The target is a bacterial archease domain-containing protein.

Target sequence: MKSYKILDHTADIGIEVCGKTKKEALANTVEAMFDLIADSENISVVQEKHLTITGADTADMLINLLREALYLFHADAWLCKRCEILELNDEKVAARVFGEPYAAKKHQLKMEIKAVTYHTLKIERVEKGWRARVIFDV

Starting nanobody, numbered sequentially along the chain: QVQLQESGGGLVQPGGSLRLSCAASGSISSINRMGWYRQAPGKQRELVAAIYRAGILNYADSVKGRFTISRDNAKNTVYLQMNSLKPEDTAVYYCTAGLKGESVRYWGQGTQVTVSS

Structure prediction before any mutation:
Amino acid sequence: MKSYKILDHTADIGIEVCGKTKKEALANTVEAMFDLIADSENISVVQEKHLTITGADTADMLINLLREALYLFHADAWLCKRCEILELNDEKVAARVFGEPYAAKKHQLKMEIKAVTYHTLKIERVEKGWRARVIFDV
Amino acid sequence: QVQLQESGGGLVQPGGSLRLSCAASGSISSINRMGWYRQAPGKQRELVAAIYRAGILNYADSVKGRFTISRDNAKNTVYLQMNSLKPEDTAVYYCTAGLKGESVRYWGQGTQVTVSS
């Protein structure tokens, strides 16, 4: 018997995502979030959408970008396959997202992501580029 | 502020059915996620079912195939059809609502469901 007990409680999921540039780290984080939701290999690029995001700093813009992309799924049943950051400055992120409408016959949902949290949210320069850390409420 | 009002709870025999309703009122235009949680005496609150504005669903394993959640966005009302009820389904059922980017922001007062002979 172990000296501790695992509580039967909803657990958060954290991811760590890297990119060679800050833009790539942001884009890769959006793509990783959607791979948690549904197998990315089953998502086709049929449509594109544009997102313009503001925030107080890069971390704030990252969470706002993730929240807006997640809302495309929650409100419009739209799955993102690929993300491209067009513009990133101190106040704005402009992004293109590519994907398609969710179809139950095509897409198997892997997990529910309820929200993107600020808990330990970070995006920082590292030795080989940039690293983002994000915790989702699942 | 959003207010949530549950109805439809009660006493039912095992194998029976109940339909819960929950109407949202107030500042409702931003409600994204609605759902039902339940809490039995001495247990933690647990998800039963949730539905997003686009109709994306999530069910607890213990209720799959027996419960059906549905949503009328025009009325901002969520329904839980509970079939093949078991004594283990006895609990207070809470309606919930979350805004964009949130899992749960608002809770209803709860409605008692009792499954007993």
């Amino acid at each position: 018997m172990k000296s501790y007990k695992i509580l039967d409680h909803t657990a958060d999921i954290g991811i760590e995502v890297c990119g060679k540039t800050k833009k790539e780290a942001l884009a890769n984080t959006v793509e990783a979030m959607f791979d948690l939701i549904a197998d990315s290999e089953n998502i086709s690029v049929v449509q594109e959408k544009h997102l313009t995001i503001t925030g107080a700093d890069t971390a704030d813009m990252l969470i706002n970008l993730l929240r807006e992309a997640l809302y495309l799924f929650h409100a419009d049943a739209w799955l993102c396959k690929r993300c491209e950051i067009l513009e990133l400055n101190d106040e704005k992120v402009a992004a293109r997202v590519f994907g398609e409408p969710y179809a139950a016959k095509k897409h198997q949902l892997k997990m529910e992501i309820k929200a993107v949290t600020y808990h330990t949210l970070k995006i920082e320069r590292v030795e080989k580029g940039w690293r983002a850390r994000v915790i989702f409420d699942v | 502020q959003v207010q949530l009002q549950e109805s439809g709870g009660g006493l039912v025999q095992p194998g029976g059915s109940l339909r819960l309703s929950c109407a949202a009122s107030g500042s409702i235009s931003s409600i994204n996620r609605m759902g039902w949680y339940r809490q039995a005496p001495g247990k933690q609150r647990e998800l039963v079912a949730a539905i997003y504005r686009a109709g994306i669903l999530n069910y607890a394993d213990s209720v799959k195939g027996r419960f059906t959640i549905s949503r009328d966005n025009a009325k901002n009302t969520v329904y839980l059809q509970m079939n093949s009820l078991k004594p283990e389904d006895t609990a207070v059922y809470y309606c919930t609502a979350g805004l964009k980017g949130e899992s749960v922001r608002y809770w209803g007062q709860g409605t008692q469901v009792t499954v007993s002979s």

Every structure and every change in binding described here comes from prediction, not measurement.

## Mutant 1: Lys100Leu

In the binder's CDR3, Lys100 forms a salt bridge with the target's Glu68 and rests against its Tyr71. With Lys100Leu, the binder is predicted to rank far below the starting design. No reliable pose emerges. Leucine could plausibly still lean on an aromatic ring, but it cannot pair with a carboxylate, so the missing charge is the likely cause.

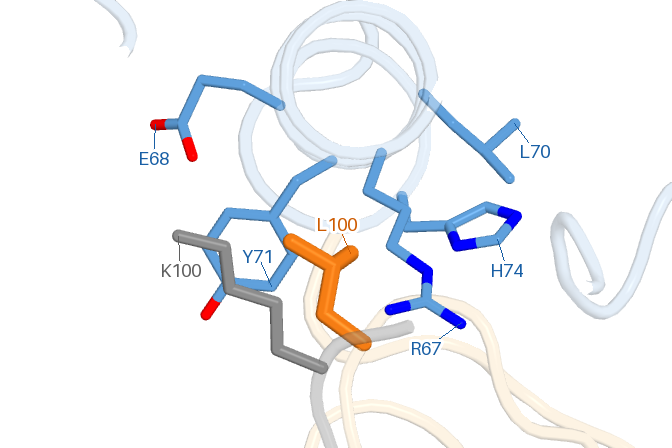
Lys100Leu near the target's Glu68 and Tyr71, with the old side chain in gray, the new one in orange and target residues in blue. The close-ups each come from a single predicted structure, whose polar contacts are dashed; the description keeps to bonds found in a majority of the models.

## Mutant 2: Gly101His and Ser103Gln

Both changes fall in CDR3, where Gly101 grazes the target's Ala115, and Ser103 contacts its Lys114 and hydrogen-bonds to its Asp137. This mutant's predicted engagement with the target fades, and its placement is uncertain. Replacing glycine may restrict the loop, or glutamine may fit poorly; the pair cannot separate these effects.

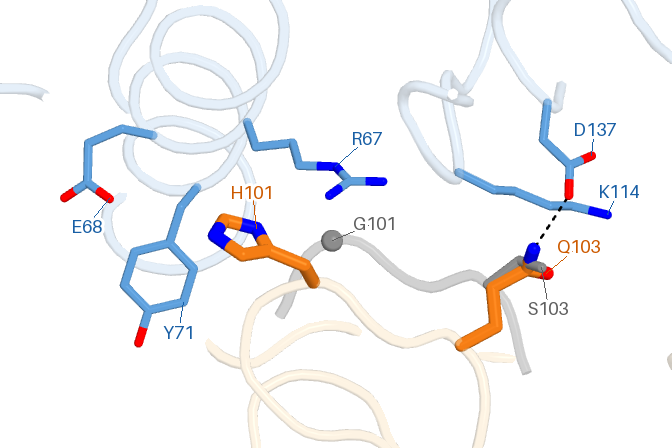
Gly101His and Ser103Gln near the target's Tyr71, Lys114 and Asp137.

## Mutant 3: Tyr52Ala and Asn58Arg

In CDR2, Tyr52 lies against the target's His74, and both Tyr52 and Asn58 touch and hydrogen-bond to its Glu112. When it comes to this pair, predicted binding gets much worse. The model finds no dependable arrangement. Alanine removes both a ring and a hydroxyl, a plausible cost, though neither change is isolated here.

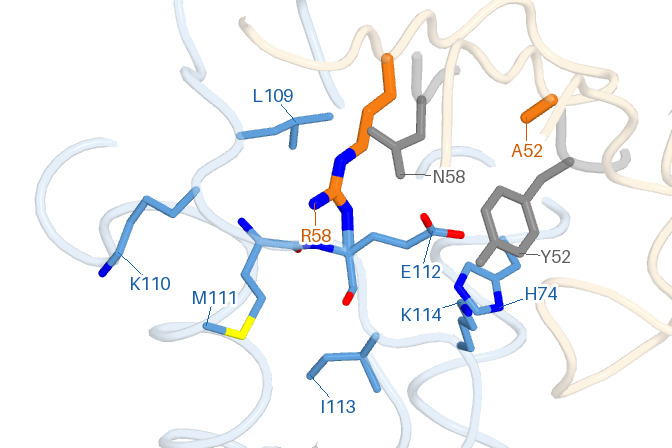
Tyr52Ala and Asn58Arg near the target's His74, Leu109 and Glu112.

## Mutant 4: Arg33Asp and Tyr52Asn

Arg33, in CDR1, makes a salt bridge with the target's Glu112 and lies against its similarly charged Lys114. Tyr52 spans the target's His74 and Glu112. Compared with the best design so far, still the starting one, this mutant's computed binding is judged far worse. Its pose is unresolved. Aspartate could repel Glu112, and asparagine lacks tyrosine's reach, so either may contribute.

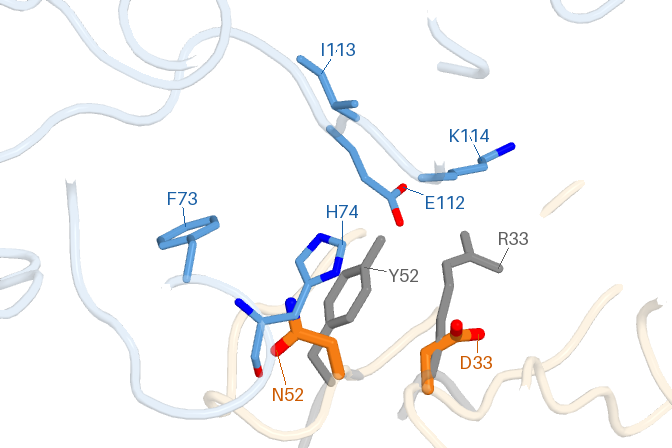
Arg33Asp and Tyr52Asn near the target's His74, Glu112 and Lys114.

## Mutant 5: Tyr52Asp

This time the binder's Tyr52, which touches the target's His74 and Glu112, changes alone. Here Tyr52Asp sharply lowers predicted binding, leaving no trustworthy pose. Aspartate probably costs the ring packing while also replacing a hydrogen-bond donor with a negative charge near Glu112.

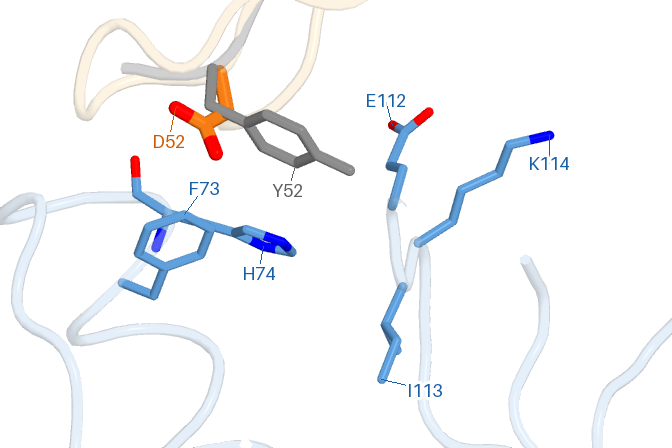
Tyr52Asp near the target's His74 and Glu112.

## Mutant 6: Ala54Glu and Ser103Phe

Ala54, in CDR2, makes a backbone-to-backbone hydrogen bond with the target's His74 and nestles against its Ala75, Asp76 and Ala77. Ser103 meets the target's Lys114 and Asp137. The mutant's modelled affinity declines steeply, and the binder cannot be placed with confidence. Glutamate may be crowded and repelled beside Asp76, but phenylalanine could also be responsible.

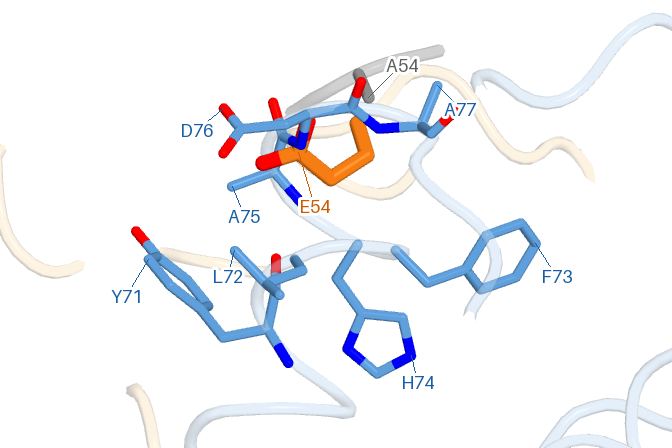
Ala54Glu near the target's His74, Ala75, Asp76 and Ala77.

## Mutant 7: Arg33Gly

The binder's Arg33 pairs with the target's Glu112 while sitting close to its Lys114. With Arg33Gly, the binder is expected to rank far below the best design so far. No credible pose is found. Any relief from repulsion by Lys114 seems small beside the loss of the salt bridge, and glycine may also loosen the backbone.

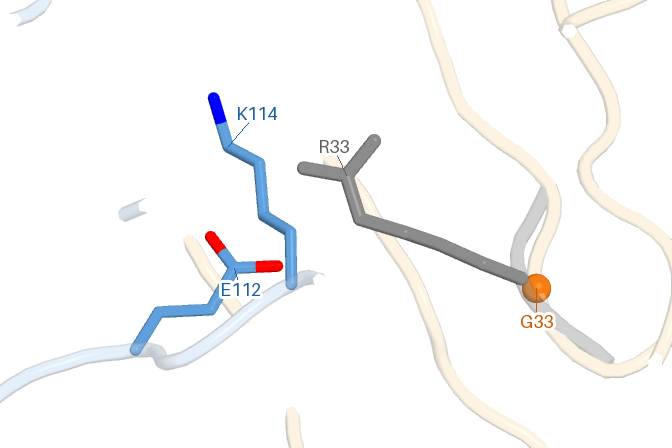
Arg33Gly near the target's Glu112 and Lys114.

## Mutant 8: Ser103His

The binder's Ser103 touches the target's Lys114 and hydrogen-bonds to its Asp137. The Ser103His mutant's engagement with the target is predicted to weaken. Histidine keeps both interactions and adds packing against Asp137, so the contacts do not explain the decline.

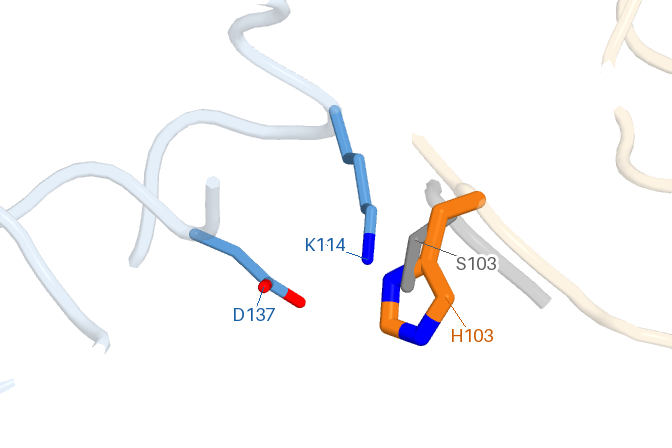
Ser103His near the target's Lys114 and Asp137.

## Mutant 9: Tyr52His and Ala54Tyr

These CDR2 positions share the target's His74: Tyr52 meets it with its ring, and Ala54 with its backbone. For this pair, computed binding gets far worse. The complex has no well-defined pose. Histidine may fall short of the target's Glu112, or tyrosine may be too bulky for alanine's close fit.

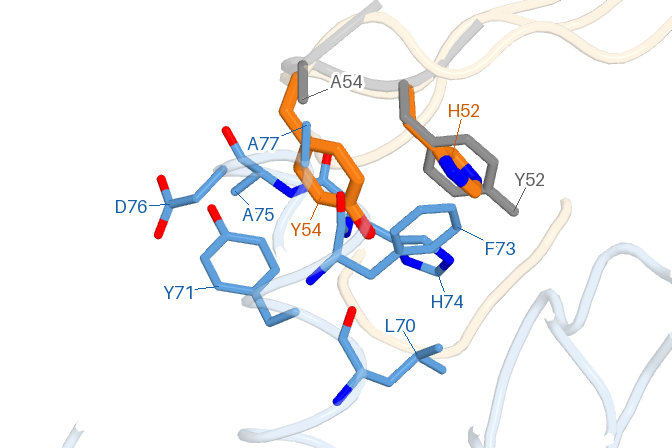
Tyr52His and Ala54Tyr near the target's His74, Asp76 and Ala77.

## Mutant 10: Arg53Tyr

Arg53, in CDR2, hydrogen-bonds to the target's Tyr71. Set against the best design so far, Arg53Tyr is judged much worse in predicted binding, and no firm pose results. A single hydrogen bond hardly explains so large a drop; arginine's charge or flexibility may also matter near the target's Asp76.

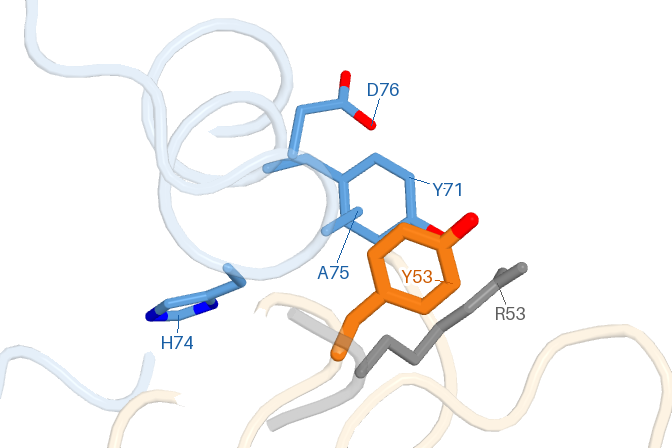
Arg53Tyr near the target's Tyr71, His74 and Asp76.

## Mutant 11: Asn32Ile and Lys100Arg

Asn32, in CDR1, sits against the target's Tyr71 and His74 and hydrogen-bonds to the latter. Lys100 pairs with the target's Glu68 and touches Tyr71. Here the two changes raise predicted binding, and both are carried forward.

Ile32 gives up the hydrogen bond but still contacts both rings, while Arg100 keeps the salt bridge and the Tyr71 contact. A nonpolar side chain may suit those rings better, and arginine's flat, charged head can serve both a carboxylate and an aromatic neighbor. Neither change can be credited alone.

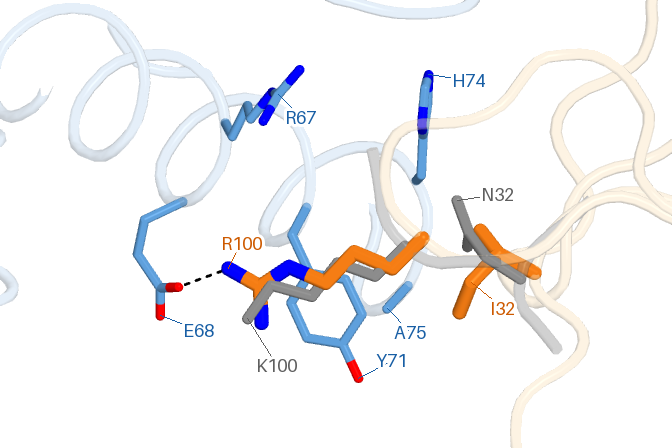
Asn32Ile and Lys100Arg near the target's Glu68, Tyr71 and His74.

## Mutant 12: Arg33Tyr

The binder's Arg33 still forms its salt bridge with the target's Glu112, next to Lys114. The Arg33Tyr mutant's computed affinity falls far below that of the new best design so far, with no convincing pose. Together with the glycine result, this suggests that the position needs positive charge and that bulk is no substitute.

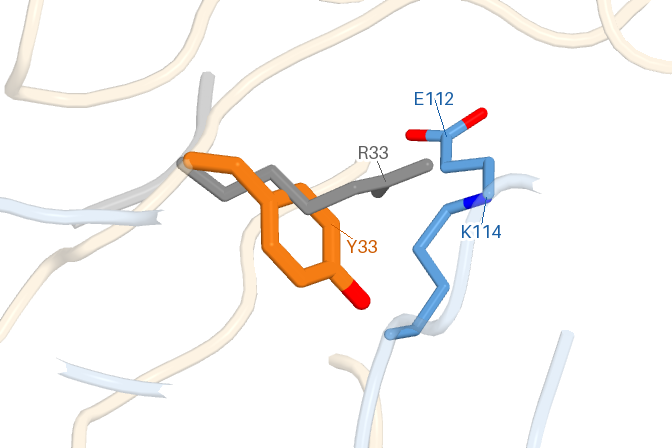
Arg33Tyr near the target's Glu112 and Lys114.

## Mutant 13: Ser103Ile

The binder's Ser103 lies against the target's Lys114 and holds a hydrogen bond to its Asp137. With Ser103Ile, the binder is predicted to rank above the best design so far, and the change is kept.

The Asp137 bond disappears, but Ile103 packs against the target's His74, Glu112, Ile113 and Lys114, and its backbone hydrogen-bonds to that of Lys114. The binder's Val104 now reaches Lys114 too. Arg33 loses its like-charge contact with that lysine, and Tyr52 stops packing on Glu112. Branched side chains such as isoleucine favor extended backbones, which may help CDR3 pair with the target's strand in a way histidine does not.

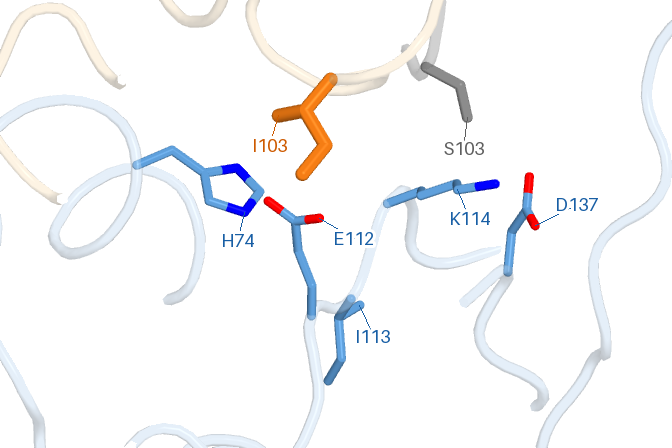
Ser103Ile near the target's His74, Glu112, Ile113 and Lys114.

## Mutant 14: Tyr52Phe

The binder's Tyr52 now rests on the target's His74 and hydrogen-bonds to its Glu112. With Tyr52Phe, modelled engagement with the target fades. Phenylalanine retains the His74 contact but has no hydroxyl to offer Glu112. New contacts, from the binder's Ala54 to the target's Ala75 and from Asn58 to the target's Leu109, do not compensate. The hydrogen bond appears to matter even when the ring is preserved.

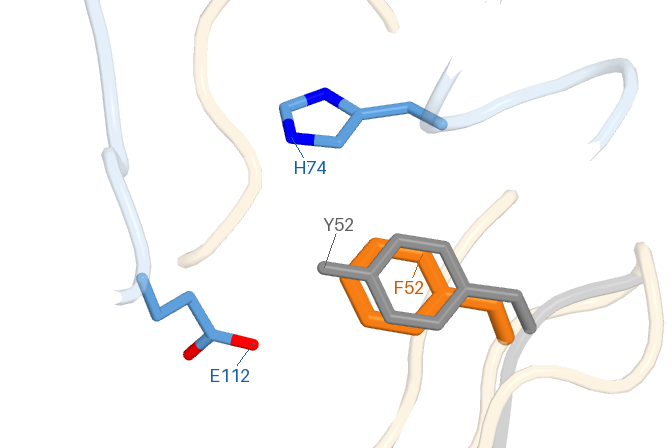
Tyr52Phe near the target's His74 and Glu112.

## Mutant 15: Arg100Tyr

The binder's Arg100 forms a salt bridge with the target's Glu68 and lies against its Tyr71. When it comes to Arg100Tyr, predicted binding gets far worse. Tyrosine packs against the target's Arg67 and Tyr71 and hydrogen-bonds to Glu68, while the binder's Arg53 regains a hydrogen bond to Tyr71. As with leucine, the likely problem is the lost charge, which a neutral hydrogen bond apparently cannot replace.

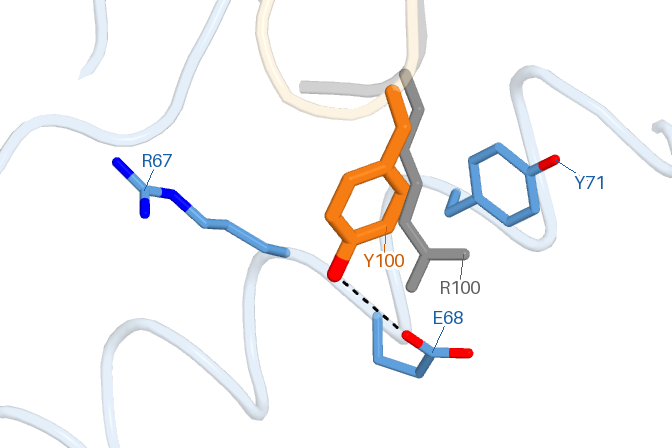
Arg100Tyr near the target's Arg67, Glu68 and Tyr71.

## Mutant 16: Asn58Arg

By this stage the binder's Asn58 only brushes the target's Glu112. Compared with the best design so far, Asn58Arg is judged better in predicted binding, and it is retained.

Arg58 extends along the target's Leu109 and Glu112 and hydrogen-bonds to the backbone of its Lys110. Its length probably lets it reach a loop that asparagine leaves largely unused. This points to Tyr52Ala as the likelier liability in mutant 3, although the surrounding design has since changed.

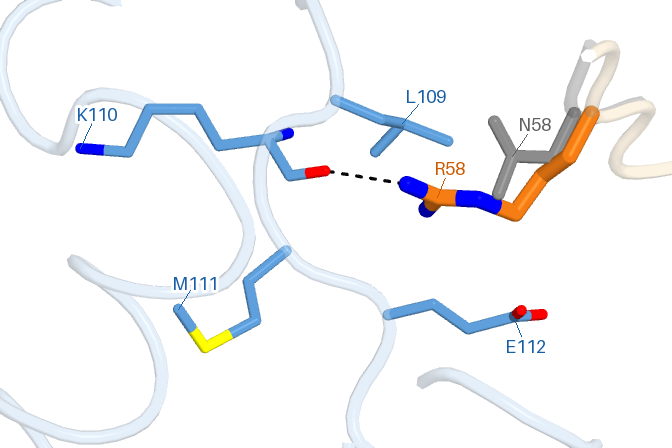
Asn58Arg near the target's Leu109, Lys110 and Glu112.

## The resulting design

The best design overall combines Asn32Ile, Asn58Arg, Lys100Arg and Ser103Ile. Its predicted binding is far better than the starting nanobody's, and its interface is modelled with confidence.

Final sequence: QVQLQESGGGLVQPGGSLRLSCAASGSISSIIRMGWYRQAPGKQRELVAAIYRAGILRYADSVKGRFTISRDNAKNTVYLQMNSLKPEDTAVYYCTAGLRGEIVRYWGQGTQVTVSS

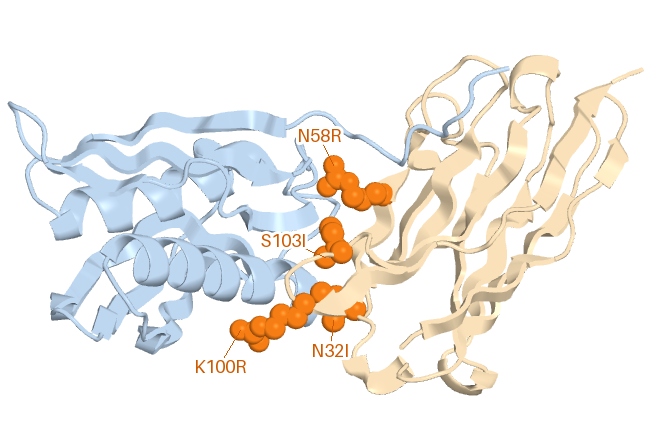
The final complex, with the target in pale blue, the binder in pale orange and the side chains that differ from the start as orange spheres.

## What this target wants

The predictions favor positive charge at two anchors: binder position 100 facing the target's Glu68, and position 33 facing its Glu112. At binder position 52 they favor tyrosine, with its ring on His74 and its hydroxyl bonded to Glu112.

Around these anchors, they favor isoleucine at binder position 103 beside the target's Lys114, and arginine at 58 reaching the Leu109–Glu112 loop. Ile32 sits on the target's Tyr71 and His74, though its benefit is never separated from Arg100's. The binder's Ile56, against the target's Phe73, Ala77 and Tyr102, and its framework Tyr37, bonded to Lys114, are untested. Keeping Ala54 small looks prudent, but that rests only on paired changes.

The predictions argue against neutralizing either anchor, removing Tyr52's ring or hydroxyl, and introducing tyrosine at 53 or histidine at 103. They also caution against preserving every hydrogen bond: the one to the target's Asp137 appears expendable when close packing and backbone pairing take its place.